User: A methionine in a helix crowded with arginines stands out at this site on the DUF4168 domain-containing protein from Hymenobacteraceae.

The target sequence is: MMNTLLKNLLICAGLLLTLAAQGQDLKNNPRLQERLLQVKLREIQKTLMLSDDKMKALTPIYKRYDNEITTIHKNRQVKGQGTNINNLTSEEADKLVVQQLDNAVKMSTVRKNYYSEFKTVLTPQQVMAMFRAEAQIRRRVMMEMRRRLENRTK

The starting minibinder is: MVSDKEFNELIDLLMEAIEKQMRRLAKKSKGGGGDSKEELRRNAKRILRAIYPWLFGDDDDWDF

Computed backbone of the complex, before any changes:
Amino acid sequence: MMNTLLKNLLICAGLLLTLAAQGQDLKNNPRLQERLLQVKLREIQKTLMLSDDKMKALTPIYKRYDNEITTIHKNRQVKGQGTNINNLTSEEADKLVVQQLDNAVKMSTVRKNYYSEFKTVLTPQQVMAMFRAEAQIRRRVMMEMRRRLENRTK
Amino acid sequence: MVSDKEFNELIDLLMEAIEKQMRRLAKKSKGGGGDSKEELRRNAKRILRAIYPWLFGDDDDWDF
Repeated sequence: MMNTLLKNLLICAGLLLTLAAQGQDLKNNPRLQERLLQVKLREIQKTLMLSDDKMKALTPIYKRYDNEITTIHKNRQVKGQGTNINNLTSEEADKLVVQQLDNAVKMSTVRKNYYSEFKTVLTPQQVMAMFRAEAQIRRRVMMEMRRRLENRTK
Repeated sequence: MVSDKEFNELIDLLMEAIEKQMRRLAKKSKGGGGDSKEELRRNAKRILRAIYPWLFGDDDDWDF
């Protein structure tokens, strides 16, 4: 067991690194980001029944799109999300509303811009299915993480 | 649907990252012997939101 001073230093450094590096390691965690990208691409190919040739054409477009989407999420401030609105001051709530509206505009703008490129490979119906598959993957991850965390706390 | 193996590997990576951060936080509270269920869930949710802010976004508007 580490002595108390070393443990406290590691905890403080870990908290500062965790806050700054949770912002950086987690937002800029290339292993997790790459694994998620692979899961998204596999689900898209399977759901849309795309040939390997179509996936080869789609992948570079999707990767650029996904990088822009990820950047918007990384720049998003998360303070106050999930907080009971009764615990917010009006100034804090205003800031969060504006931030969420701004992020929604940025997200829609990116999707609209890339829609033209996606159509070089996919039909409009397939683009709709692709965006829906993203939402479905997100819901599956959230449900499984909740399940795993609940089982851990038993 | 993506294979269960690939999905579970993603989940394992996420759980590994969360557990690492939770162990760092739990060492700070060793006098209490561990966090209550509510504290543990709250910390895990904060960690997950930091790891994966995409999970907590407005992207759900594509569910027509």

How do they meet?

Advisor: That methionine, target Met145, touches both binder helices, while the binder's acidic tail pairs with target arginines. All structures and binding effects here are computed, not measured. Each mutant is built on and compared with the baseline, the best design so far.

User: Do R24H and L25I leave the binder's predicted affinity intact?

Advisor: Yes, essentially intact, and the baseline stays. In helix 1, Arg24 grazes target Thr18, while histidine has no steady contact. Isoleucine grazes that threonine where Leu25 had no steady partner, so one marginal contact replaces another.

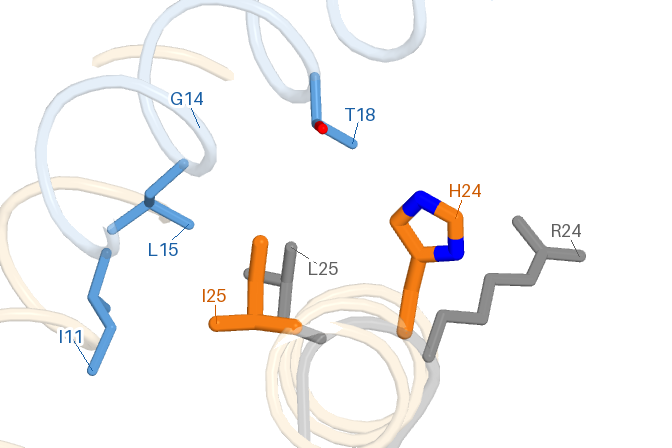
R24H and L25I near target Leu15 and Thr18, with old side chains gray, new ones orange and target residues blue. The close-ups each come from a single predicted structure, whose polar contacts are dashed; the description keeps to bonds found in a majority of the models.

User: Does modelled binding survive A44L?

Advisor: Yes, about unchanged, so alanine stays. In helix 2, Ala44 touches target Leu149, and leucine also reaches Met142, Met145 and Arg146. However, the pose shifts and binder Leu55 leaves target Arg138 and Met142, perhaps cancelling the gain.

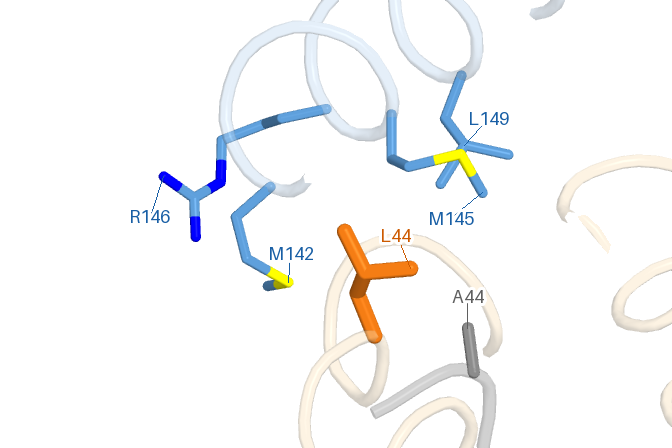
A44L beside target Met142, Met145, Arg146 and Leu149, with the old binder overlaid on the new pose.

User: I'm curious whether I11Y holds the target more firmly in the predictions.

Advisor: Yes, far more firmly, and it becomes the baseline. Like isoleucine, this helix 1 tyrosine lies against target Val141, Glu144, Met145 and Arg148. Its broad ring probably covers their nonpolar portions better. Binder Ile18 also gains contact with target Leu149.

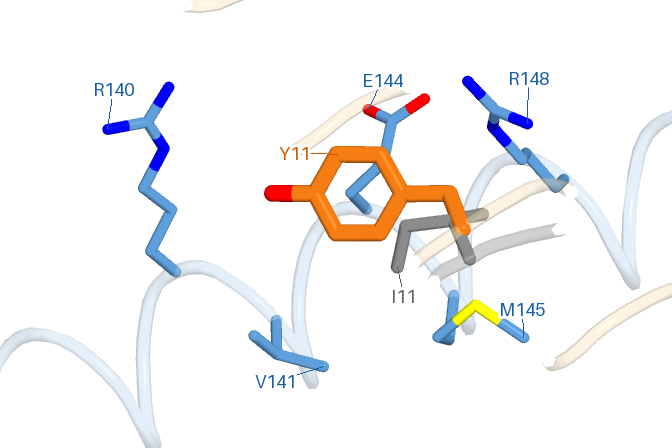
I11Y against target Val141, Glu144, Met145 and Arg148.

User: Does L48F preserve predicted affinity?

Advisor: Yes, at about the same level, so leucine stays. In helix 2, Leu48 rests on target Met145, and phenylalanine adds Met142 and Leu149. The pose moves and binder Ala44 loses Leu149, so the bulk may merely redistribute packing.

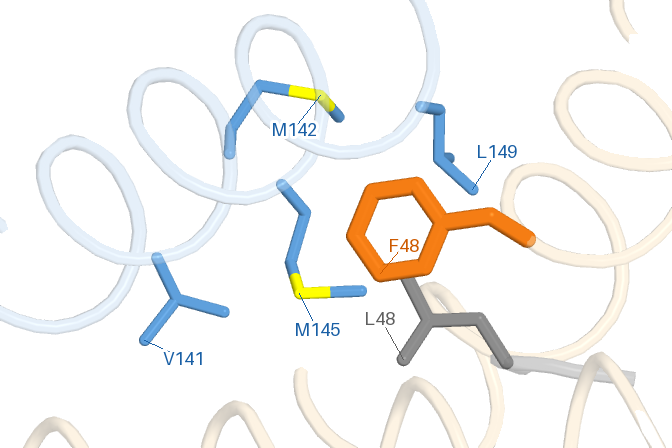
L48F among target Met142, Met145 and Leu149.

User: Does modelled binding survive A17G with Y52S?

Advisor: No, it weakens, and neither is kept. Position 17 barely reaches the target either way. In helix 2, Tyr52 touches target Leu36, whereas serine meets Met142 in a shifted pose. Losing the ring could cost packing, and glycine could loosen helix 1.

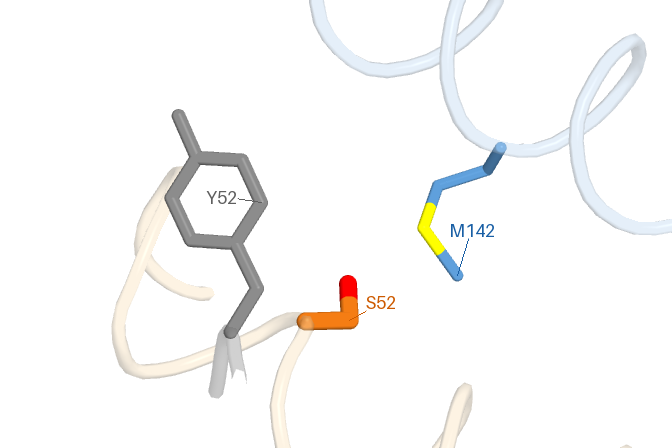
Y52S near target Met142, with the old binder overlaid on the new pose.

User: Is the target expected to be held more firmly with F56R?

Advisor: No, less firmly, so phenylalanine stays. At the end of helix 2, Phe56 lies against target Met142 and makes a backbone hydrogen bond to Arg76. Arginine has only a backbone bond to Arg138. It probably sacrifices hydrophobic packing while adding positive charge to an already positive area.

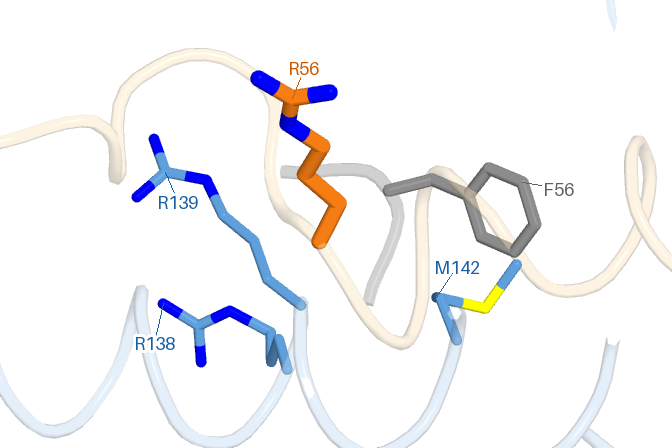
F56R near target Arg138, Arg139 and Met142.

User: Do S3M, Y52F, W54I and W62D together leave predicted affinity intact?

Advisor: It actually increases, giving a new baseline with a shifted pose. In helix 2, position 52 moves from target Leu36 to Arg138, Val141 and Met142. Position 54 leaves Lys40, Glu134, Ile137 and Arg138 for Leu26, Lys74 and Val78. In the tail, Asp62 trades tryptophan's contact with target Phe131 for a salt bridge to Arg139, while Met3 has no steady partner. This mutant cannot apportion the credit.

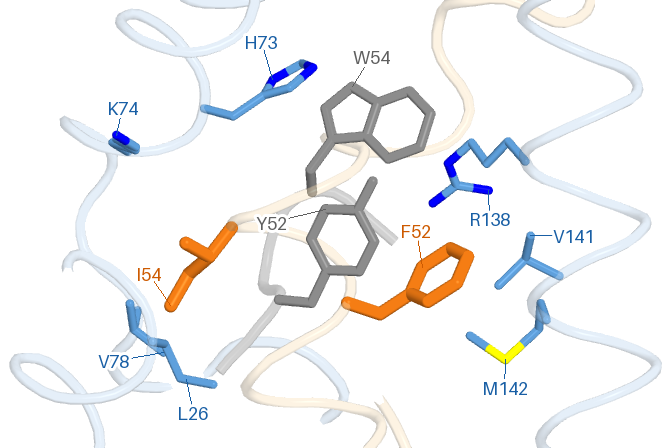
W54I and Y52F with target Leu26, Lys74, Arg138 and Met142, the old binder overlaid on the new pose.

User: Does modelled binding survive D4N, F7P, K30R and D59N?

Advisor: No, it weakens greatly, with no reliable pose, and all are dropped. In the baseline, Phe7 nestles among target Val39, Glu43, Ile137, Arg140 and Val141, and Asp59 pairs with Arg138. Asp4 sits near target Glu43, and Lys30 has no steady partner. Proline removes a ring and may disrupt helix 1, though its share is uncertain.

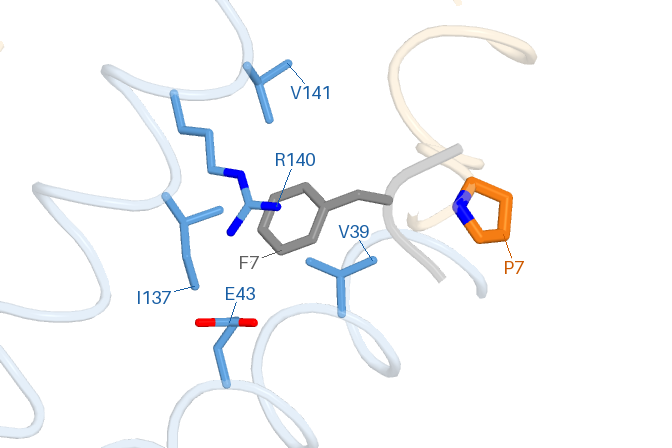
F7P overlaid on the earlier pose, near target Val39, Ile137 and Val141.

User: I wonder whether D12E, Q21N, K37A and F52Q give a firmer predicted hold.

Advisor: No, a looser one, so the baseline stands. Glu12 loses aspartate's salt bridge to target Arg148, Ala37 loses lysine's hydrogen bond to the Lys154 backbone, and Gln52 retains only Met142. Asn21 adds a hydrogen bond to target Gln22, apparently too little to compensate.

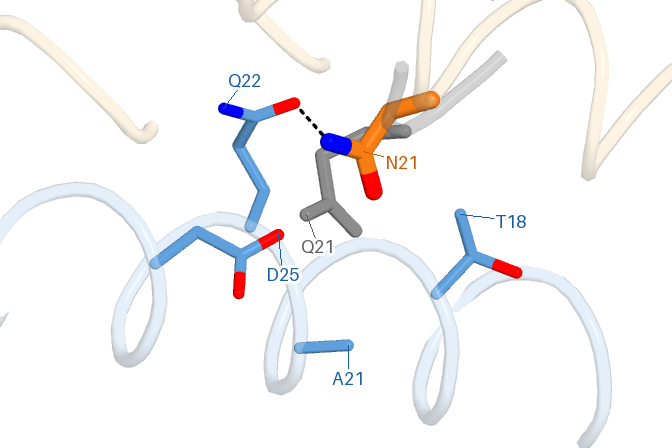
Q21N near target Thr18, Gln22 and Asp25.

User: Do A44M and I54W preserve predicted affinity?

Advisor: No, it drops, and both are discarded. Met44 adds target Thr153 to alanine's Leu149 contact, and Trp54 exchanges Val78 for Lys27 and Gln33. Binder Arg41 loses its salt bridge to target Glu150, so the larger side chains may disturb the surrounding fit.

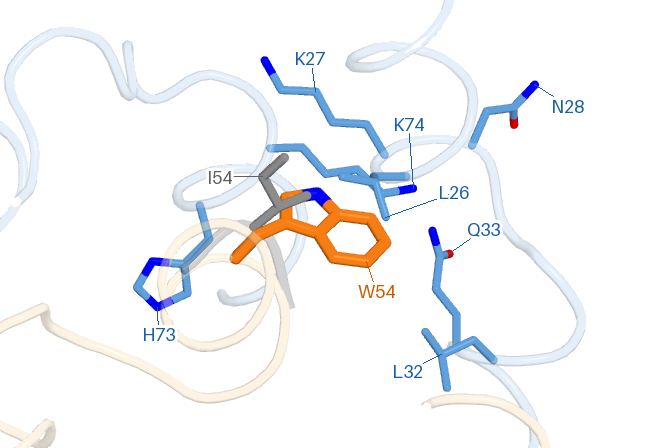
I54W among target Leu26, Lys27, Gln33 and Lys74.

User: Does modelled binding survive E9N with L13P?

Advisor: No, it falls sharply, and the baseline holds. Asn9 loses glutamate's salt bridge to target Arg35. Leu13 touches target Arg31, Leu32 and Arg35, but proline keeps only Arg35. Lost charge pairing and a distorted helix 1 are both plausible causes.

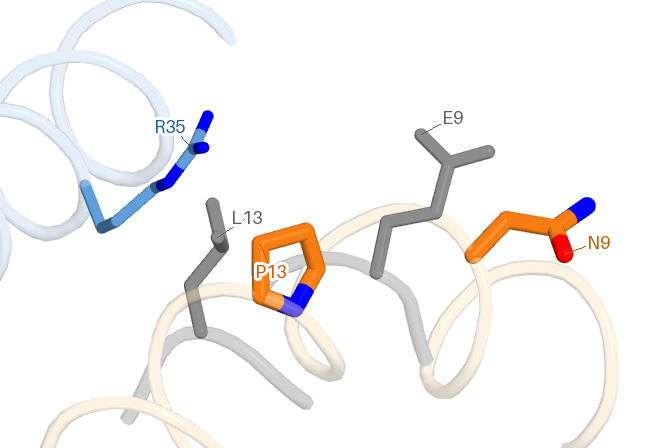
L13P and E9N near target Arg35, with the old binder overlaid on the new pose.

User: Is the predicted hold firmer with R41S?

Advisor: No, about as firm, so arginine stays. In helix 2, serine keeps the contact with target Thr153 but gives up the salt bridge to Glu150. That bridge seems dispensable by itself.

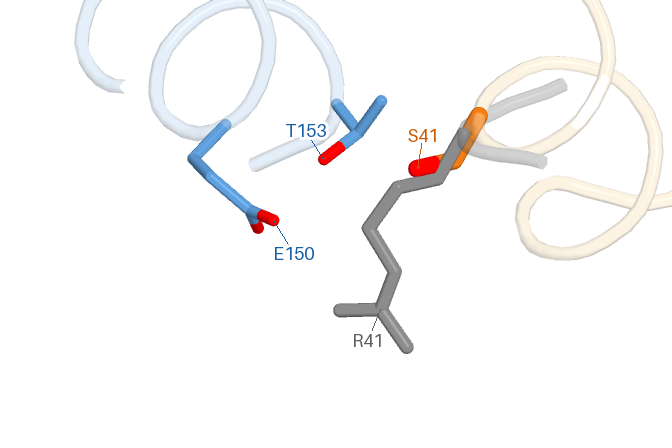
R41S beside target Glu150 and Thr153.

User: Do K45E and L48Q leave predicted affinity intact?

Advisor: No, it declines, and neither carries forward. Glu45 loses lysine's salt bridge to target Glu150, and the bridge from binder Arg41 goes too. Gln48 keeps target Leu149 but loses Met142 and Met145. Charge reversal and a polar group on this greasy patch could both hurt.

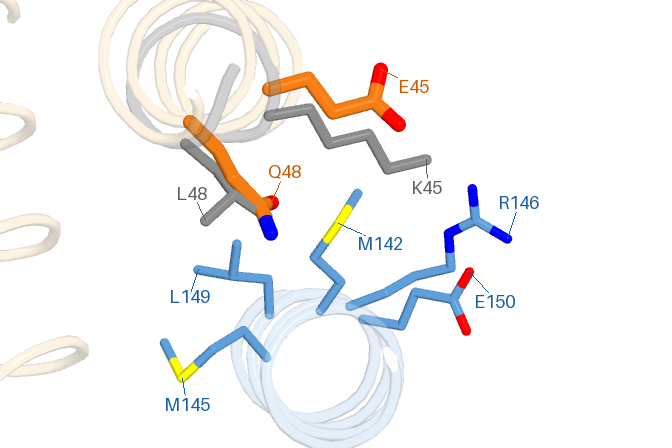
L48Q and K45E near target Met142, Met145, Leu149 and Glu150.

User: Does modelled binding survive Y11Q?

Advisor: No, it weakens, so tyrosine stays. Glutamine still touches target Glu144, Met145 and Arg148, but swaps packing on Val141 for a hydrogen bond to its backbone. Binder Phe7 also loses several partners. Since tyrosine beats both isoleucine and glutamine, the ring's breadth probably matters.

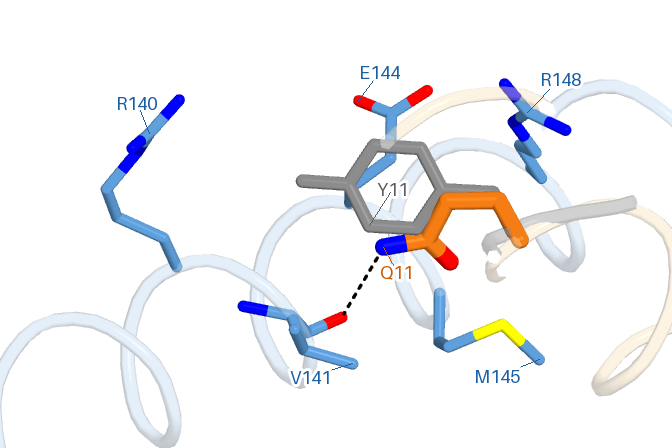
Y11Q against target Val141, Glu144, Met145 and Arg148.

User: I'd like to know whether F52Y tightens the predicted hold.

Advisor: No, it loosens it, and phenylalanine remains. Tyrosine keeps target Arg138 and Met142 but loses Val141, and binder Asp59 loses its salt bridge to Arg138. The added hydroxyl seems to suit this nonpolar spot poorly.

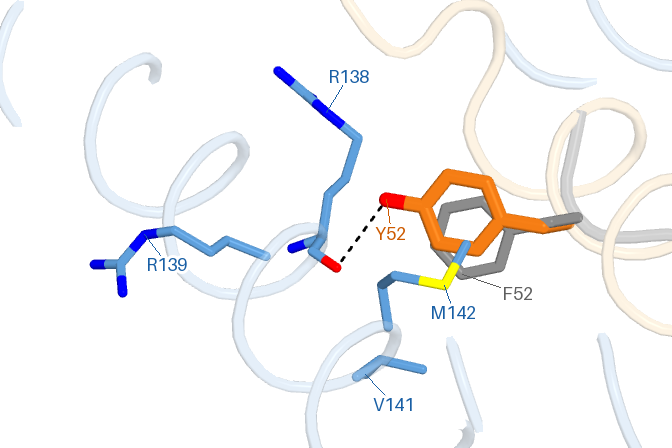
F52Y beside target Arg138, Val141 and Met142.

User: Do L13Y, K28Y, K30N and P53E preserve predicted affinity?

Advisor: No, it drops steeply, and none is kept. Tyr13 trades target Arg31 for a hydrogen bond to Asn29, and Tyr28 loses lysine's contact with Thr18. Positions 30 and 53 have little contact either way. The pose shifts and binder Phe7 leaves target Val39 and Glu43, but no single cause is clear.

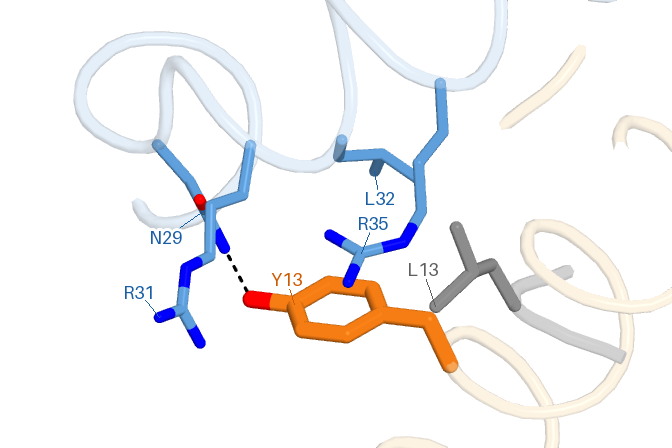
L13Y among target Asn29, Arg31, Leu32 and Arg35.

User: Does modelled binding survive A50V with F56W?

Advisor: No, it weakens, leaving the baseline unchanged. Position 50 only brushes the target either way. Trp56 keeps phenylalanine's contacts with target Leu36, Arg138 and Val141, adding Ile137 and a backbone hydrogen bond to His73. Binder Leu48 loses target Met145, perhaps because the larger ring displaces helix 2.

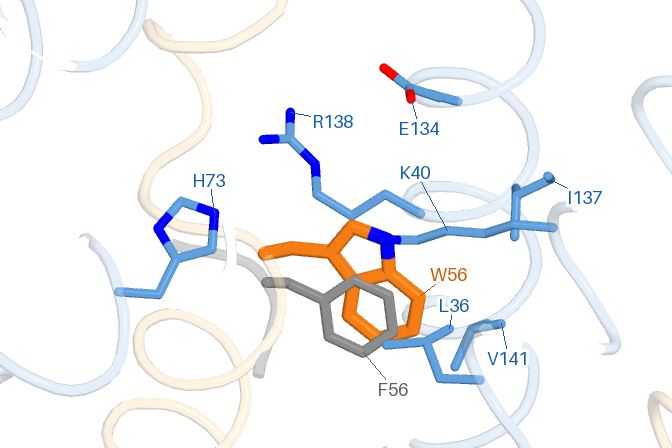
F56W among target Leu36, His73, Ile137, Arg138 and Val141.

User: Is the target expected to be held more firmly with L14F and I18M?

Advisor: No, less firmly, so both are dropped. These helix 1 positions keep their target partners, Leu32 and Met145 for position 14 and Leu149 for position 18. Some salt bridges lapse elsewhere, but the local contacts don't explain the decline.

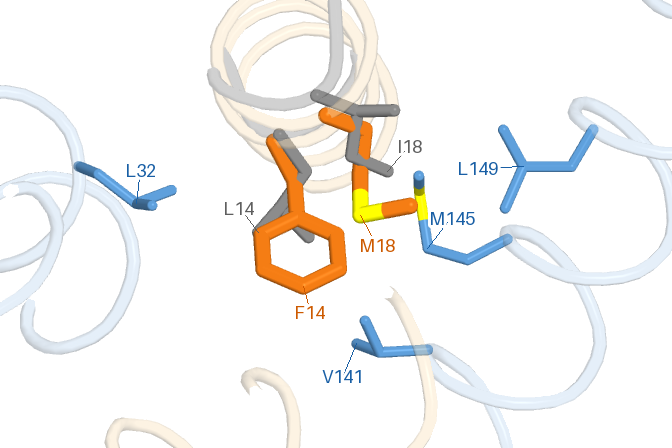
L14F and I18M near target Leu32, Met145 and Leu149.

User: Do L55Y and D58N leave predicted affinity intact?

Advisor: It actually rises, and both join the baseline. In helix 2, Leu55 touches only target Leu32. Tyrosine adds Leu26, Lys27, Gln33 and Lys74, and hydrogen bonds to the backbone of Leu26, Lys27 and Asn29. In the tail, Asn58 gives up aspartate's salt bridge to target Arg76 and backbone bond to Arg138. Tyrosine is the likelier contributor, though it isn't tested alone.

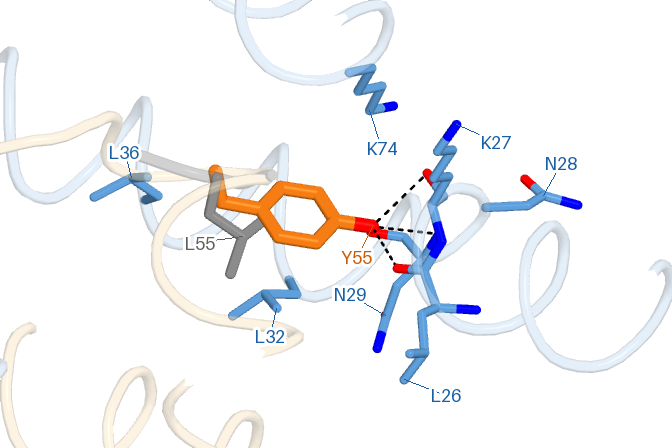
L55Y beside target Leu26, Lys27, Asn29, Leu32 and Lys74.

User: Which design is best overall?

Advisor: That last mutant, carrying S3M, I11Y, Y52F, W54I, L55Y, D58N and W62D. It has a confidently modelled interface and is predicted to bind far better than the start.

Its sequence is: MVMDKEFNELYDLLMEAIEKQMRRLAKKSKGGGGDSKEELRRNAKRILRAIFPIYFGNDDDDDF

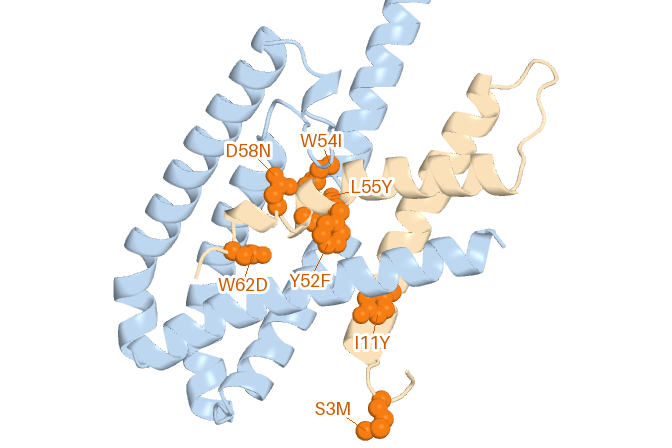
The final complex, with the target pale blue, the binder pale orange and side chains that differ from the start as orange spheres.

User: What does this target want from a binder?

Advisor: The predictions favor hydrophobic packing along target Val141, Met142, Met145 and Leu149. The clearest preferences are tyrosine at binder position 11, phenylalanine rather than tyrosine at 52, and phenylalanine rather than arginine at 56.

Combined substitutions suggest, less certainly, keeping Phe7, Leu13, Leu14 and a nonpolar residue at 48, with Ile54 and Tyr55 facing the region around target Leu26. Around this core, acidic binder residues such as Glu9, Asp12 and Asp62 complement target Arg35, Arg148 and Arg138.

The predictions argue against prolines in helix 1 and glutamine or serine in place of core side chains. Extra bulk at 44 or 48 brings no expected gain, and mutants with tryptophan at 54 or 56 fare worse, even though the larger rings find new partners.